Student: I have two sequences to work from, a small bacterial protein as the target and a nanobody as the binder.
Target, a DUF1330 domain-containing protein: MKAYWIALYKRIDSQENLKNYGAKVTGIIKSYGGKPLVRGGKFETLEGETYPRTVIWEFPNYEQAMKCHDSKEYQDGWAIARDTTERNLQIVEGFSTE
Starting nanobody: QVQLQESGGGLVQAGGSLRLSCAVSGSSFIASDMDWYRQAPGKQRELVASLGEGDVTHYADSVKGRFTITRDNAKNTVYLQMNSLKPEDTAVYYCHAEFDYSGSGRPGRDYWGQGTQVTVSS

This is the structural model for those sequences.
Amino acid sequence: MKAYWIALYKRIDSQENLKNYGAKVTGIIKSYGGKPLVRGGKFETLEGETYPRTVIWEFPNYEQAMKCHDSKEYQDGWAIARDTTERNLQIVEGFSTE
Amino acid sequence: QVQLQESGGGLVQAGGSLRLSCAVSGSSFIASDMDWYRQAPGKQRELVASLGEGDVTHYADSVKGRFTITRDNAKNTVYLQMNSLKPEDTAVYYCHAEFDYSGSGRPGRDYWGQGTQVTVSS
Repeated sequence: MKAYWIALYKRIDSQENLKNYGAKVTGIIKSYGGKPLVRGGKFETLEGETYPRTVIWEFPNYEQAMKCHDSKEYQDGWAIARDTTERNLQIVEGFSTE
Repeated sequence: QVQLQESGGGLVQAGGSLRLSCAVSGSSFIASDMDWYRQAPGKQRELVASLGEGDVTHYADSVKGRFTITRDNAKNTVYLQMNSLKPEDTAVYYCHAEFDYSGSGRPGRDYWGQGTQVTVSS
């Protein structure tokens, strides 16, 4: 089953740090089979709390998404933006397998 | 209409070298990301190398130190230099390009080439 990496950014104090994080990790995420579906696209908050940036990656399965997140290479990349960024990040399994 | 055309594949002895090219036509825009993937028979397609914003590269562990991805934006072309080839590198190699029209509100779009066969004999 496909799995989805969903990041909802609440606060971004440094656009430069976030850019450098993104540049560092994009290839890493792809090496775990990640495919970008949403990367900060146009949005409208219709109900609830606003998130200035939404990122969604699709992975081949839940295990690959978790391995990517838990990998040293990904976490080293996240460290670039971690202290200047607040986000919710969730990995969730899809209900359709094909 | 954007099209990706790979070339440079073929048969090579183990230890040899090949240089793959992928020319992008049909767009005046430069791709934000250009990648090489490969697929061996009976296996899932895997990332070999990626080249993204700021010319930041990433390589699969199996090819690191042997393969180099580069691009020539004037020709809208990406290259994969493959050195010290091994039989395990035998696969169809696919070019992949992403166009991220960031700031415009348009959705991003990606394209795939049809692939070029690389065969490494022992």
Where do they meet?

Tutor: Mostly on target helix residues K19, N20, A23, K24, T26, G27, I28, K30 and S31, with R39 on a neighbouring strand. Nanobody numbers simply count along the chain shown. In its first binding loop, CDR1, D33 and D35 both form salt bridges with target K30. In CDR2, V56 rests against A23, while H58 touches G27, I28 and S31 and hydrogen-bonds to S31. In CDR3, E98 bridges K30 and R39. Framework residue L47 adds contact with K30 and S31. All of this, poses and verdicts on binding alike, comes out of a computer model; nothing here was measured at the bench.

Student: Then the starting nanobody is our first template. If G to P at position 105, in CDR3, were adopted, would it be worth keeping for binding purposes?

Tutor: No, binding is predicted to decline with it, so the template stays as it is. G105 only grazes target K42, and P105 has no lasting contact at all. The modelled pose also shifts, and V56 loses A23. Proline is much stiffer than glycine, so the loop may no longer settle as before, though the contacts don't prove that.

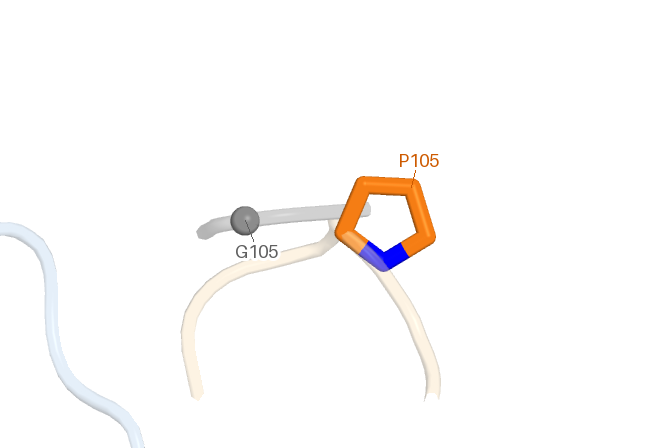
G to P at position 105, with the old side chain in gray and the new one in orange; target residues would be blue, but none is close enough to be drawn. Only one of the repeated predictions is pictured each time, with dashes for its possible hydrogen bonds; the description keeps to bonds found in a majority of the models.

Student: I'm worried G to L at position 54, in CDR2, might wreck binding. Should I be?

Tutor: No, the model expects it to enhance binding, and L54 joins the template. G54 has no side chain and no lasting target contact. L54 reaches N20 and A23 on the target helix. The likely gain is greasy surface set against A23, where there was none.

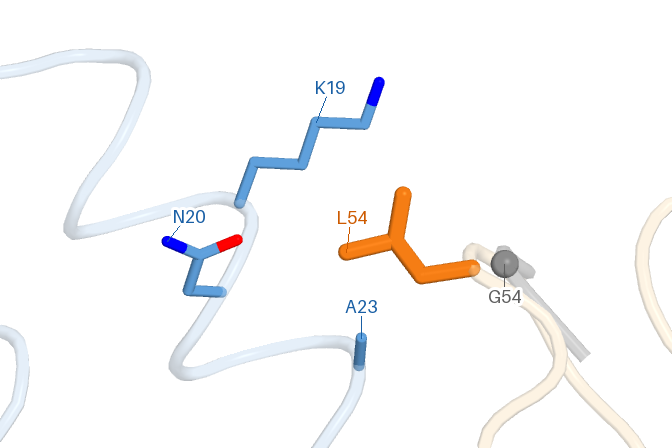
G to L at position 54, with target residues K19, N20 and A23.

Student: Could you kindly advise me whether D to W at position 33, in CDR1, weakens or strengthens the grip of this binder on the target?

Tutor: It weakens it, by prediction, so D33 stays. D33 holds target K30 through a salt bridge. W33 gives that up and lies against A23 and T26 instead. The new contact apparently doesn't repay the lost charge pairing.

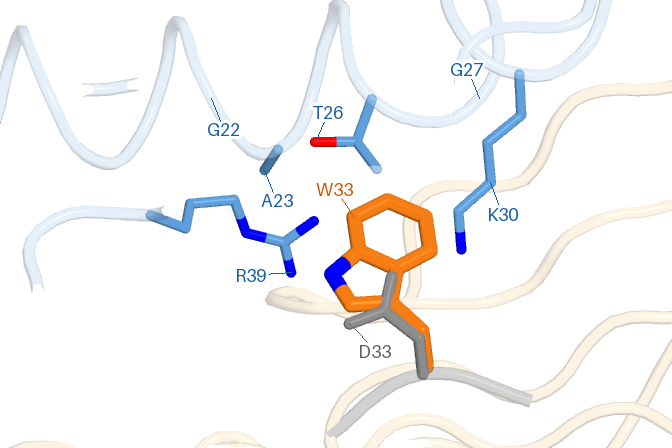
D to W at position 33, with target residues including A23, T26, K30 and R39.

Student: If E to W at position 98, in CDR3, were adopted, would it be worth keeping for binding purposes?

Tutor: No, predicted binding falls a long way, and E98 remains. E98 bridges both K30 and R39 on the target. W98 touches P36 and R39 but carries no charge, and L54 also loses N20. D33 pairs only with K30 here, so the swap probably leaves R39 without an acidic partner.

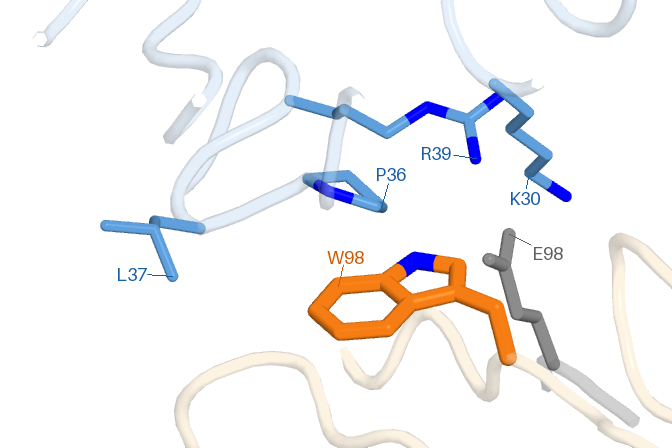
E to W at position 98, with target residues K30, P36, L37 and R39.

Student: I'm worried L to S at position 54 might wreck binding. Should I be?

Tutor: Yes, binding is predicted to worsen, and L54 is kept. The leucine's contacts with target N20 and A23 both vanish, and S54 makes no lasting ones. Serine is smaller and more polar, so it probably can't replace that greasy contact.

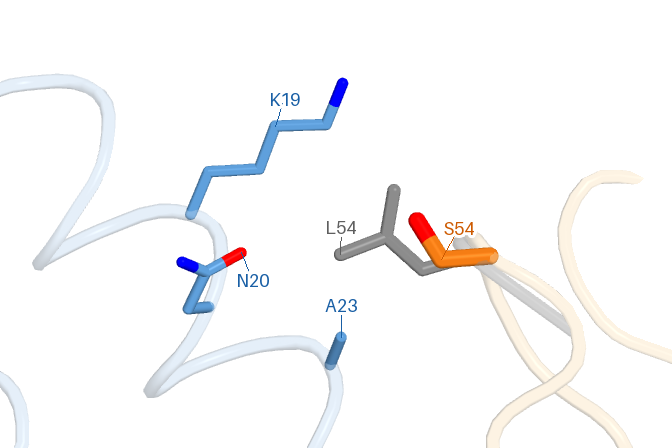
L to S at position 54, with target residues K19, N20 and A23.

Student: Could you kindly advise me whether D to K at position 35, in CDR1, weakens or strengthens the grip of this binder on the target?

Tutor: It weakens it severely in the model, so D35 stays. D35 touches target K30 and forms a salt bridge with it. With K35, the model can't settle on a believable placement, so there are no new contacts to read. Two positive charges facing each other would be expected to repel.

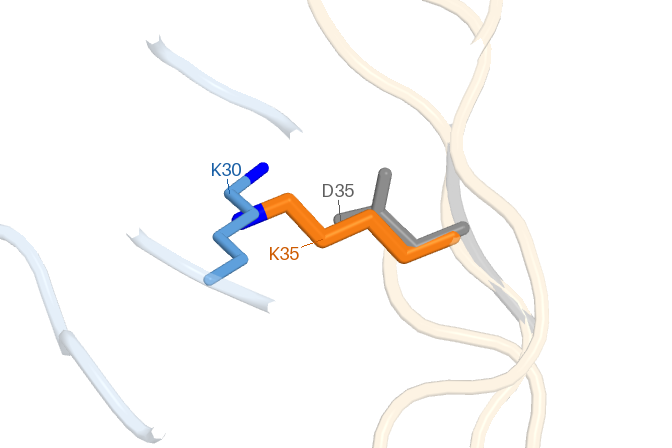
D to K at position 35, laid onto the earlier design's pose, with target residue K30.

Student: If H to L at position 58, in CDR2, were adopted, would it be worth keeping for binding purposes?

Tutor: No, a large loss is predicted, and H58 stays. H58 lies along target G27, I28 and S31 and hydrogen-bonds to S31. The model finds no trustworthy placement for the L58 mutant. Leucine's side chain can't form a hydrogen bond, which may be part of the cost.

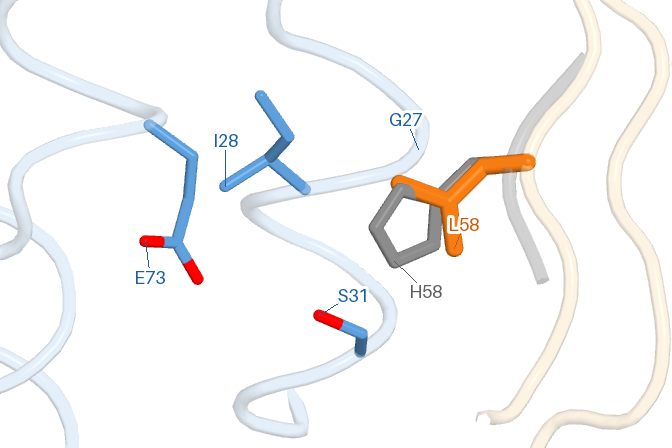
H to L at position 58, with target residues G27, I28, S31 and E73.

Student: The next mutant has two swaps, D to E at position 33 and S to H at position 50, in CDR2. I'm worried the pair might wreck binding. Should I be?

Tutor: No, the pair is predicted to enhance it, and both swaps enter the template. E33 keeps the bridge to target K30 and adds one to R39, plausibly because glutamate is longer than aspartate. S50 only brushes G27, whereas H50 lies against T26 and G27. H58 loses its packing on S31, a small price. The two swaps came together, so the gain can't be divided between them.

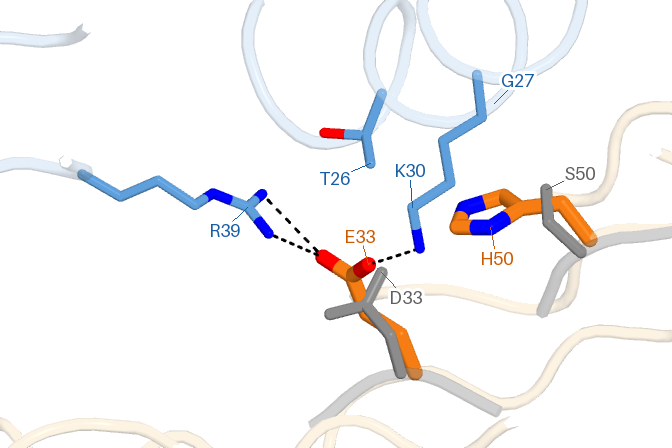
D to E at position 33 and S to H at position 50, with target residues T26, G27, K30 and R39.

Student: Could you kindly advise me whether H to S at position 50, together with V to K at position 56, also in CDR2, weakens or strengthens the grip of this binder on the target?

Tutor: It weakens it greatly, the model says, and neither swap is kept. S50 falls back to a glancing touch on target G27, losing T26. K56 still rests on A23, as V56 does. The smaller serine and the extra positive charge beside a lysine-rich helix could both hurt, but this mutant can't separate them.

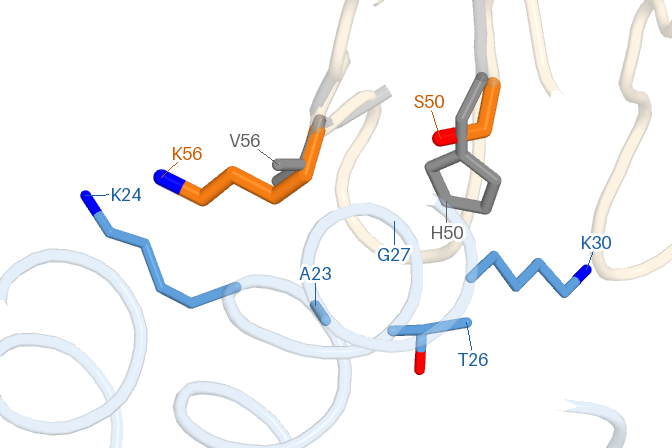
H to S at position 50 and V to K at position 56, with target residues A23, K24, T26, G27 and K30.

Student: If D to T at position 35 and V to L at position 56 were adopted, would they be worth keeping for binding purposes?

Tutor: No, predicted binding drops sharply, and the template is unchanged. T35 has no charge, so the salt bridge to target K30 is gone and only a faint touch remains. L56 rests on A23 just as V56 does. The lost bridge is the visible change, but with two swaps made at once, the blame isn't proven.

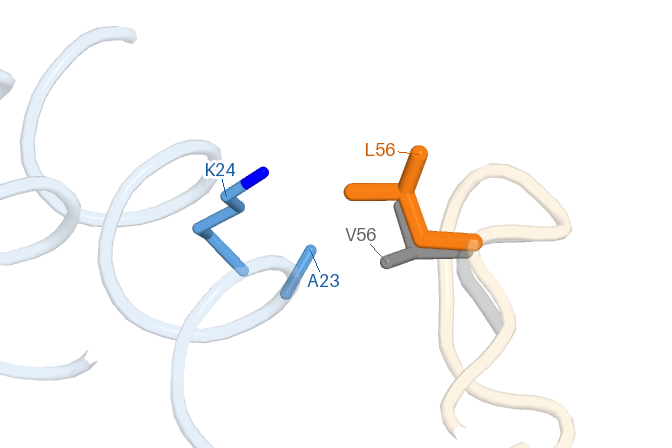
V to L at position 56, from the mutant that also carries D to T at position 35, with target residues A23 and K24.

Student: I'm worried V to S at position 56 might wreck binding. Should I be?

Tutor: No, it seems to leave predicted binding alone. With nothing gained, V56 stays in the template. S56 keeps its contact with target A23 and adds a hydrogen bond to that residue's backbone. The new bond may roughly offset the lost greasy surface.

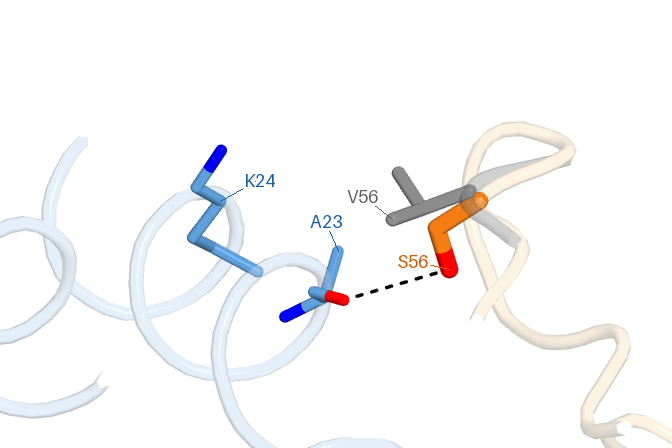
V to S at position 56, with target residues A23 and K24.

Student: Could you kindly advise me whether L to I at position 54 weakens or strengthens the grip of this binder on the target?

Tutor: It weakens it, by prediction, so L54 stays. In the current template L54 touches target K19, N20 and A23; I54 keeps only A23. Both side chains are greasy and equal in size but branch differently, so shape seems to matter here.

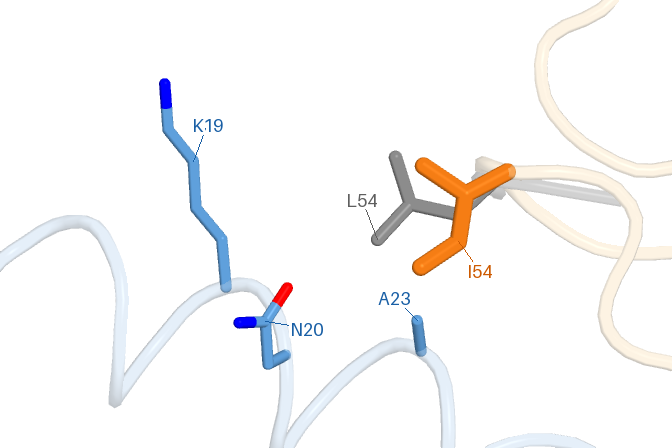
L to I at position 54, with target residues K19, N20 and A23.

Student: If E to R at position 33 and D to N at position 35 were adopted, would they be worth keeping for binding purposes?

Tutor: No, binding is expected to decline, and both acids stay. E33 bridges target K30 and R39, while R33 puts a positive charge near R39. N35 still touches K30 but can't form the salt bridge D35 does. L54 also loses K19. Losing negative charge opposite two positive residues is the likely problem, though the swaps' shares are unknown.

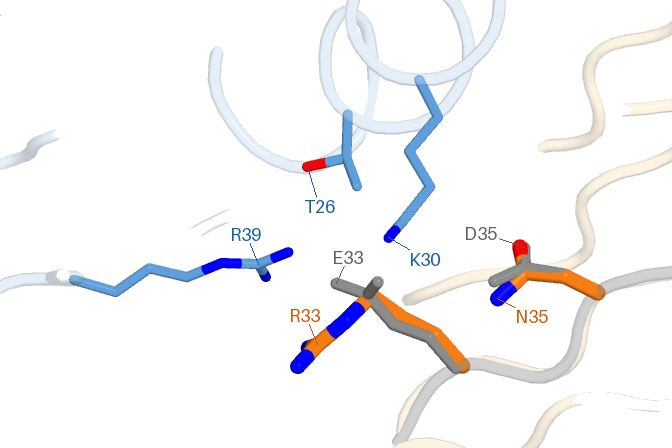
E to R at position 33 and D to N at position 35, with target residues T26, K30 and R39.

Student: I'm worried H to D at position 50, along with V to I at position 56, might wreck binding. Should I be?

Tutor: Yes, the predicted loss is large, and neither is adopted. D50 gains a salt bridge with target K30 but gives up T26, and I56 adds K24 to its A23 contact. Elsewhere, E33 loses R39, and L54 loses K19 and N20. The new bridge apparently can't pay for those losses, and which swap causes them is unclear.

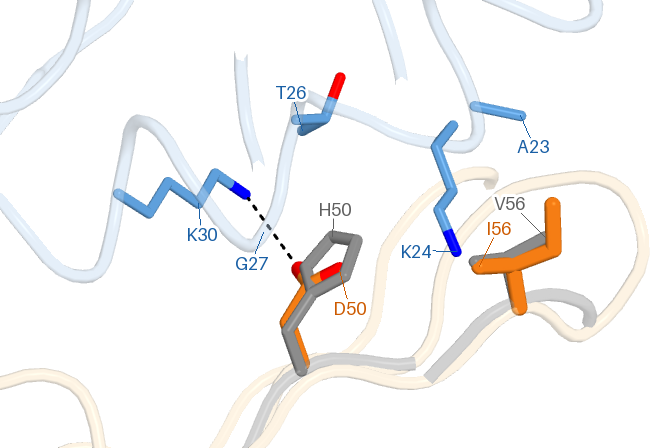
H to D at position 50 and V to I at position 56, with target residues A23, K24, T26, G27 and K30.

Student: Could you kindly advise me whether H to L at position 50 weakens or strengthens the grip of this binder on the target?

Tutor: It weakens it badly in the model, so H50 remains. L50 makes only passing contact with target T26, G27 and K30. Further away, E33 loses its bridge to R39, L47 loses S31, and H58 loses its hydrogen bond to S31. Leucine lacks histidine's polar, aromatic ring, which may matter, but the contacts don't show why the damage spreads.

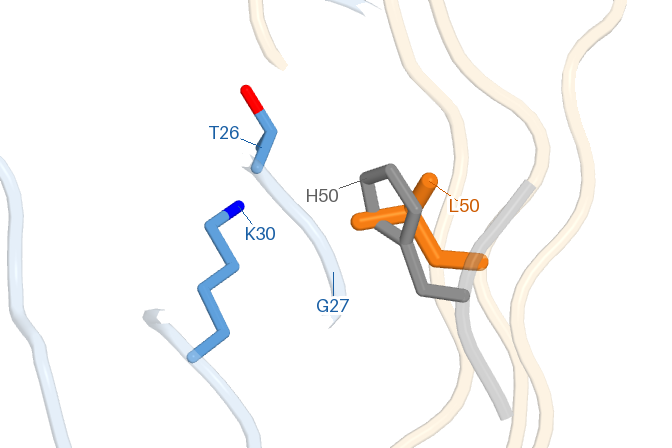
H to L at position 50, with target residues T26, G27 and K30.

Student: If H to S at position 58 were adopted, would it be worth keeping for binding purposes?

Tutor: No, binding is predicted to decline with it, and H58 stays. H58 touches target G27 and I28 and hydrogen-bonds to S31. S58 keeps only G27. Serine is polar too, but it is probably too small to cover the same ground.

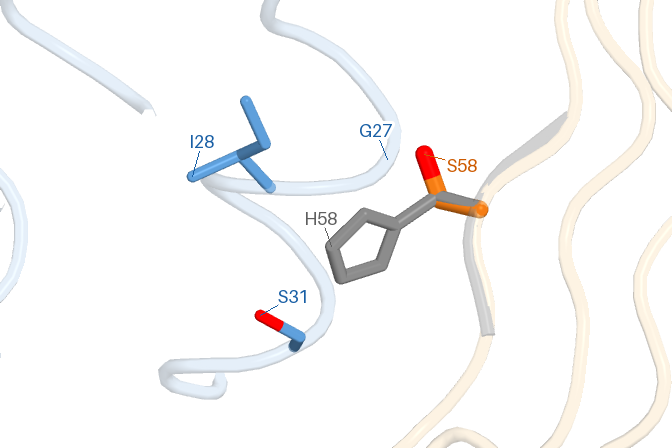
H to S at position 58, with target residues G27, I28 and S31.

Student: I'm worried E to R at position 53, in CDR2, combined with L to Y at position 54, might wreck binding. Should I be?

Tutor: No, predicted binding hardly moves, and the template keeps E53 and L54. Y54 holds target K19 and A23 but drops N20. E53 only skims A23, while R53 brings a positive charge near R39. Tyrosine's large ring may preserve most of the contact, but either swap could be masking the other.

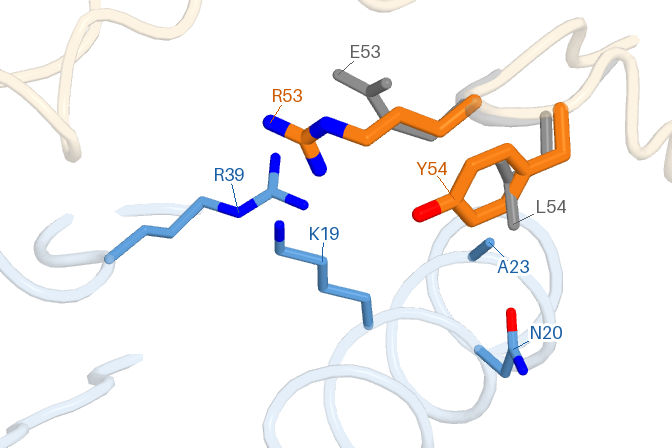
E to R at position 53 and L to Y at position 54, with target residues K19, N20, A23 and R39.

Student: Could you kindly advise me whether E to W at position 33 weakens or strengthens the grip of this binder on the target?

Tutor: It weakens it, according to the model, and E33 stays. W33 touches plenty of the target: T26, K30, P36, R39 and W57. Yet it has no charge, so the bridges to K30 and R39 are gone. Charge pairing seems to be worth more here than added surface.

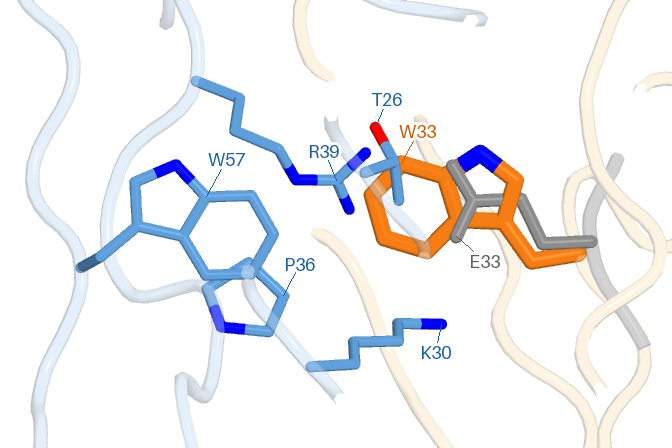
E to W at position 33, with target residues T26, K30, P36, R39 and W57.

Student: If E to W at position 98 were adopted in this template, would it be worth keeping for binding purposes?

Tutor: Yes, predicted binding improves with it, and W98 joins the template. The same swap did great harm earlier, before E33 and H50 were in place. W98 again trades the bridges to target K30 and R39 for contact with R39. This time E33 bridges both residues, which probably frees position 98 from needing a charge. That's an inference, since H50 is new as well.

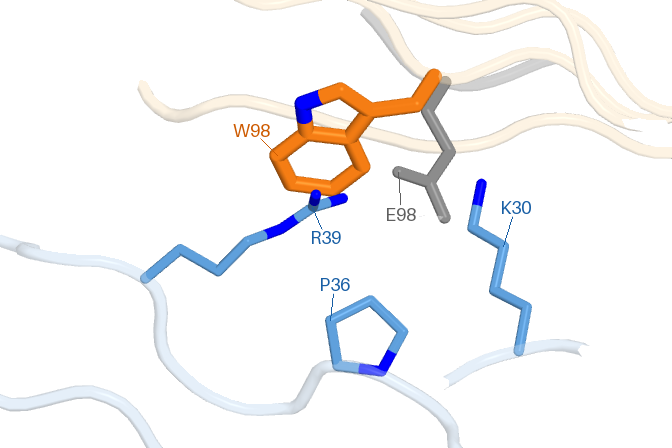
E to W at position 98, with target residues K30, P36 and R39.

Student: Where does the template finish?

Tutor: That mutant is the last and the best of the run. It carries D33E, S50H, G54L and E98W, and its predicted binding is far better than the starting nanobody's.
Final nanobody: QVQLQESGGGLVQAGGSLRLSCAVSGSSFIASEMDWYRQAPGKQRELVAHLGELDVTHYADSVKGRFTITRDNAKNTVYLQMNSLKPEDTAVYYCHAWFDYSGSGRPGRDYWGQGTQVTVSS

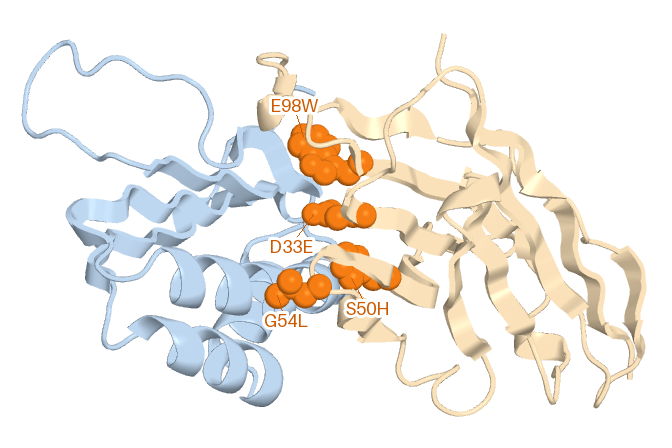
The whole final complex, with the target in pale blue, the binder in pale orange and the side chains that differ from the start as orange spheres.

Student: So what does this target want from a binder?

Tutor: The predictions favor negative charge in CDR1, facing target K30 and R39. Glutamate suits position 33, where tryptophan does worse, and so does arginine in a paired mutant. Aspartate suits position 35: lysine there is very costly, and both uncharged replacements lost ground, though each came with another swap.

In CDR2, position 54 wants a greasy side chain of the right shape against K19, N20 and A23. Leucine beats glycine, serine and isoleucine, and tyrosine may be tolerated. Position 58 wants histidine, which covers G27 and I28 and hydrogen-bonds to S31. Histidine also looks best at position 50, by T26 and G27: leucine fails there alone, while serine and aspartate fail in pairs. Position 56 is more forgiving, since serine matches valine; the larger side chains were tried only in pairs that failed.

In CDR3, tryptophan at position 98 is favored against R39, but only with E33 and H50 already present. Avoid proline at position 105, and avoid placing positive charge opposite K30. Above all, retest a swap when its neighbours change, because the same one can be predicted to hurt in one template and help in another.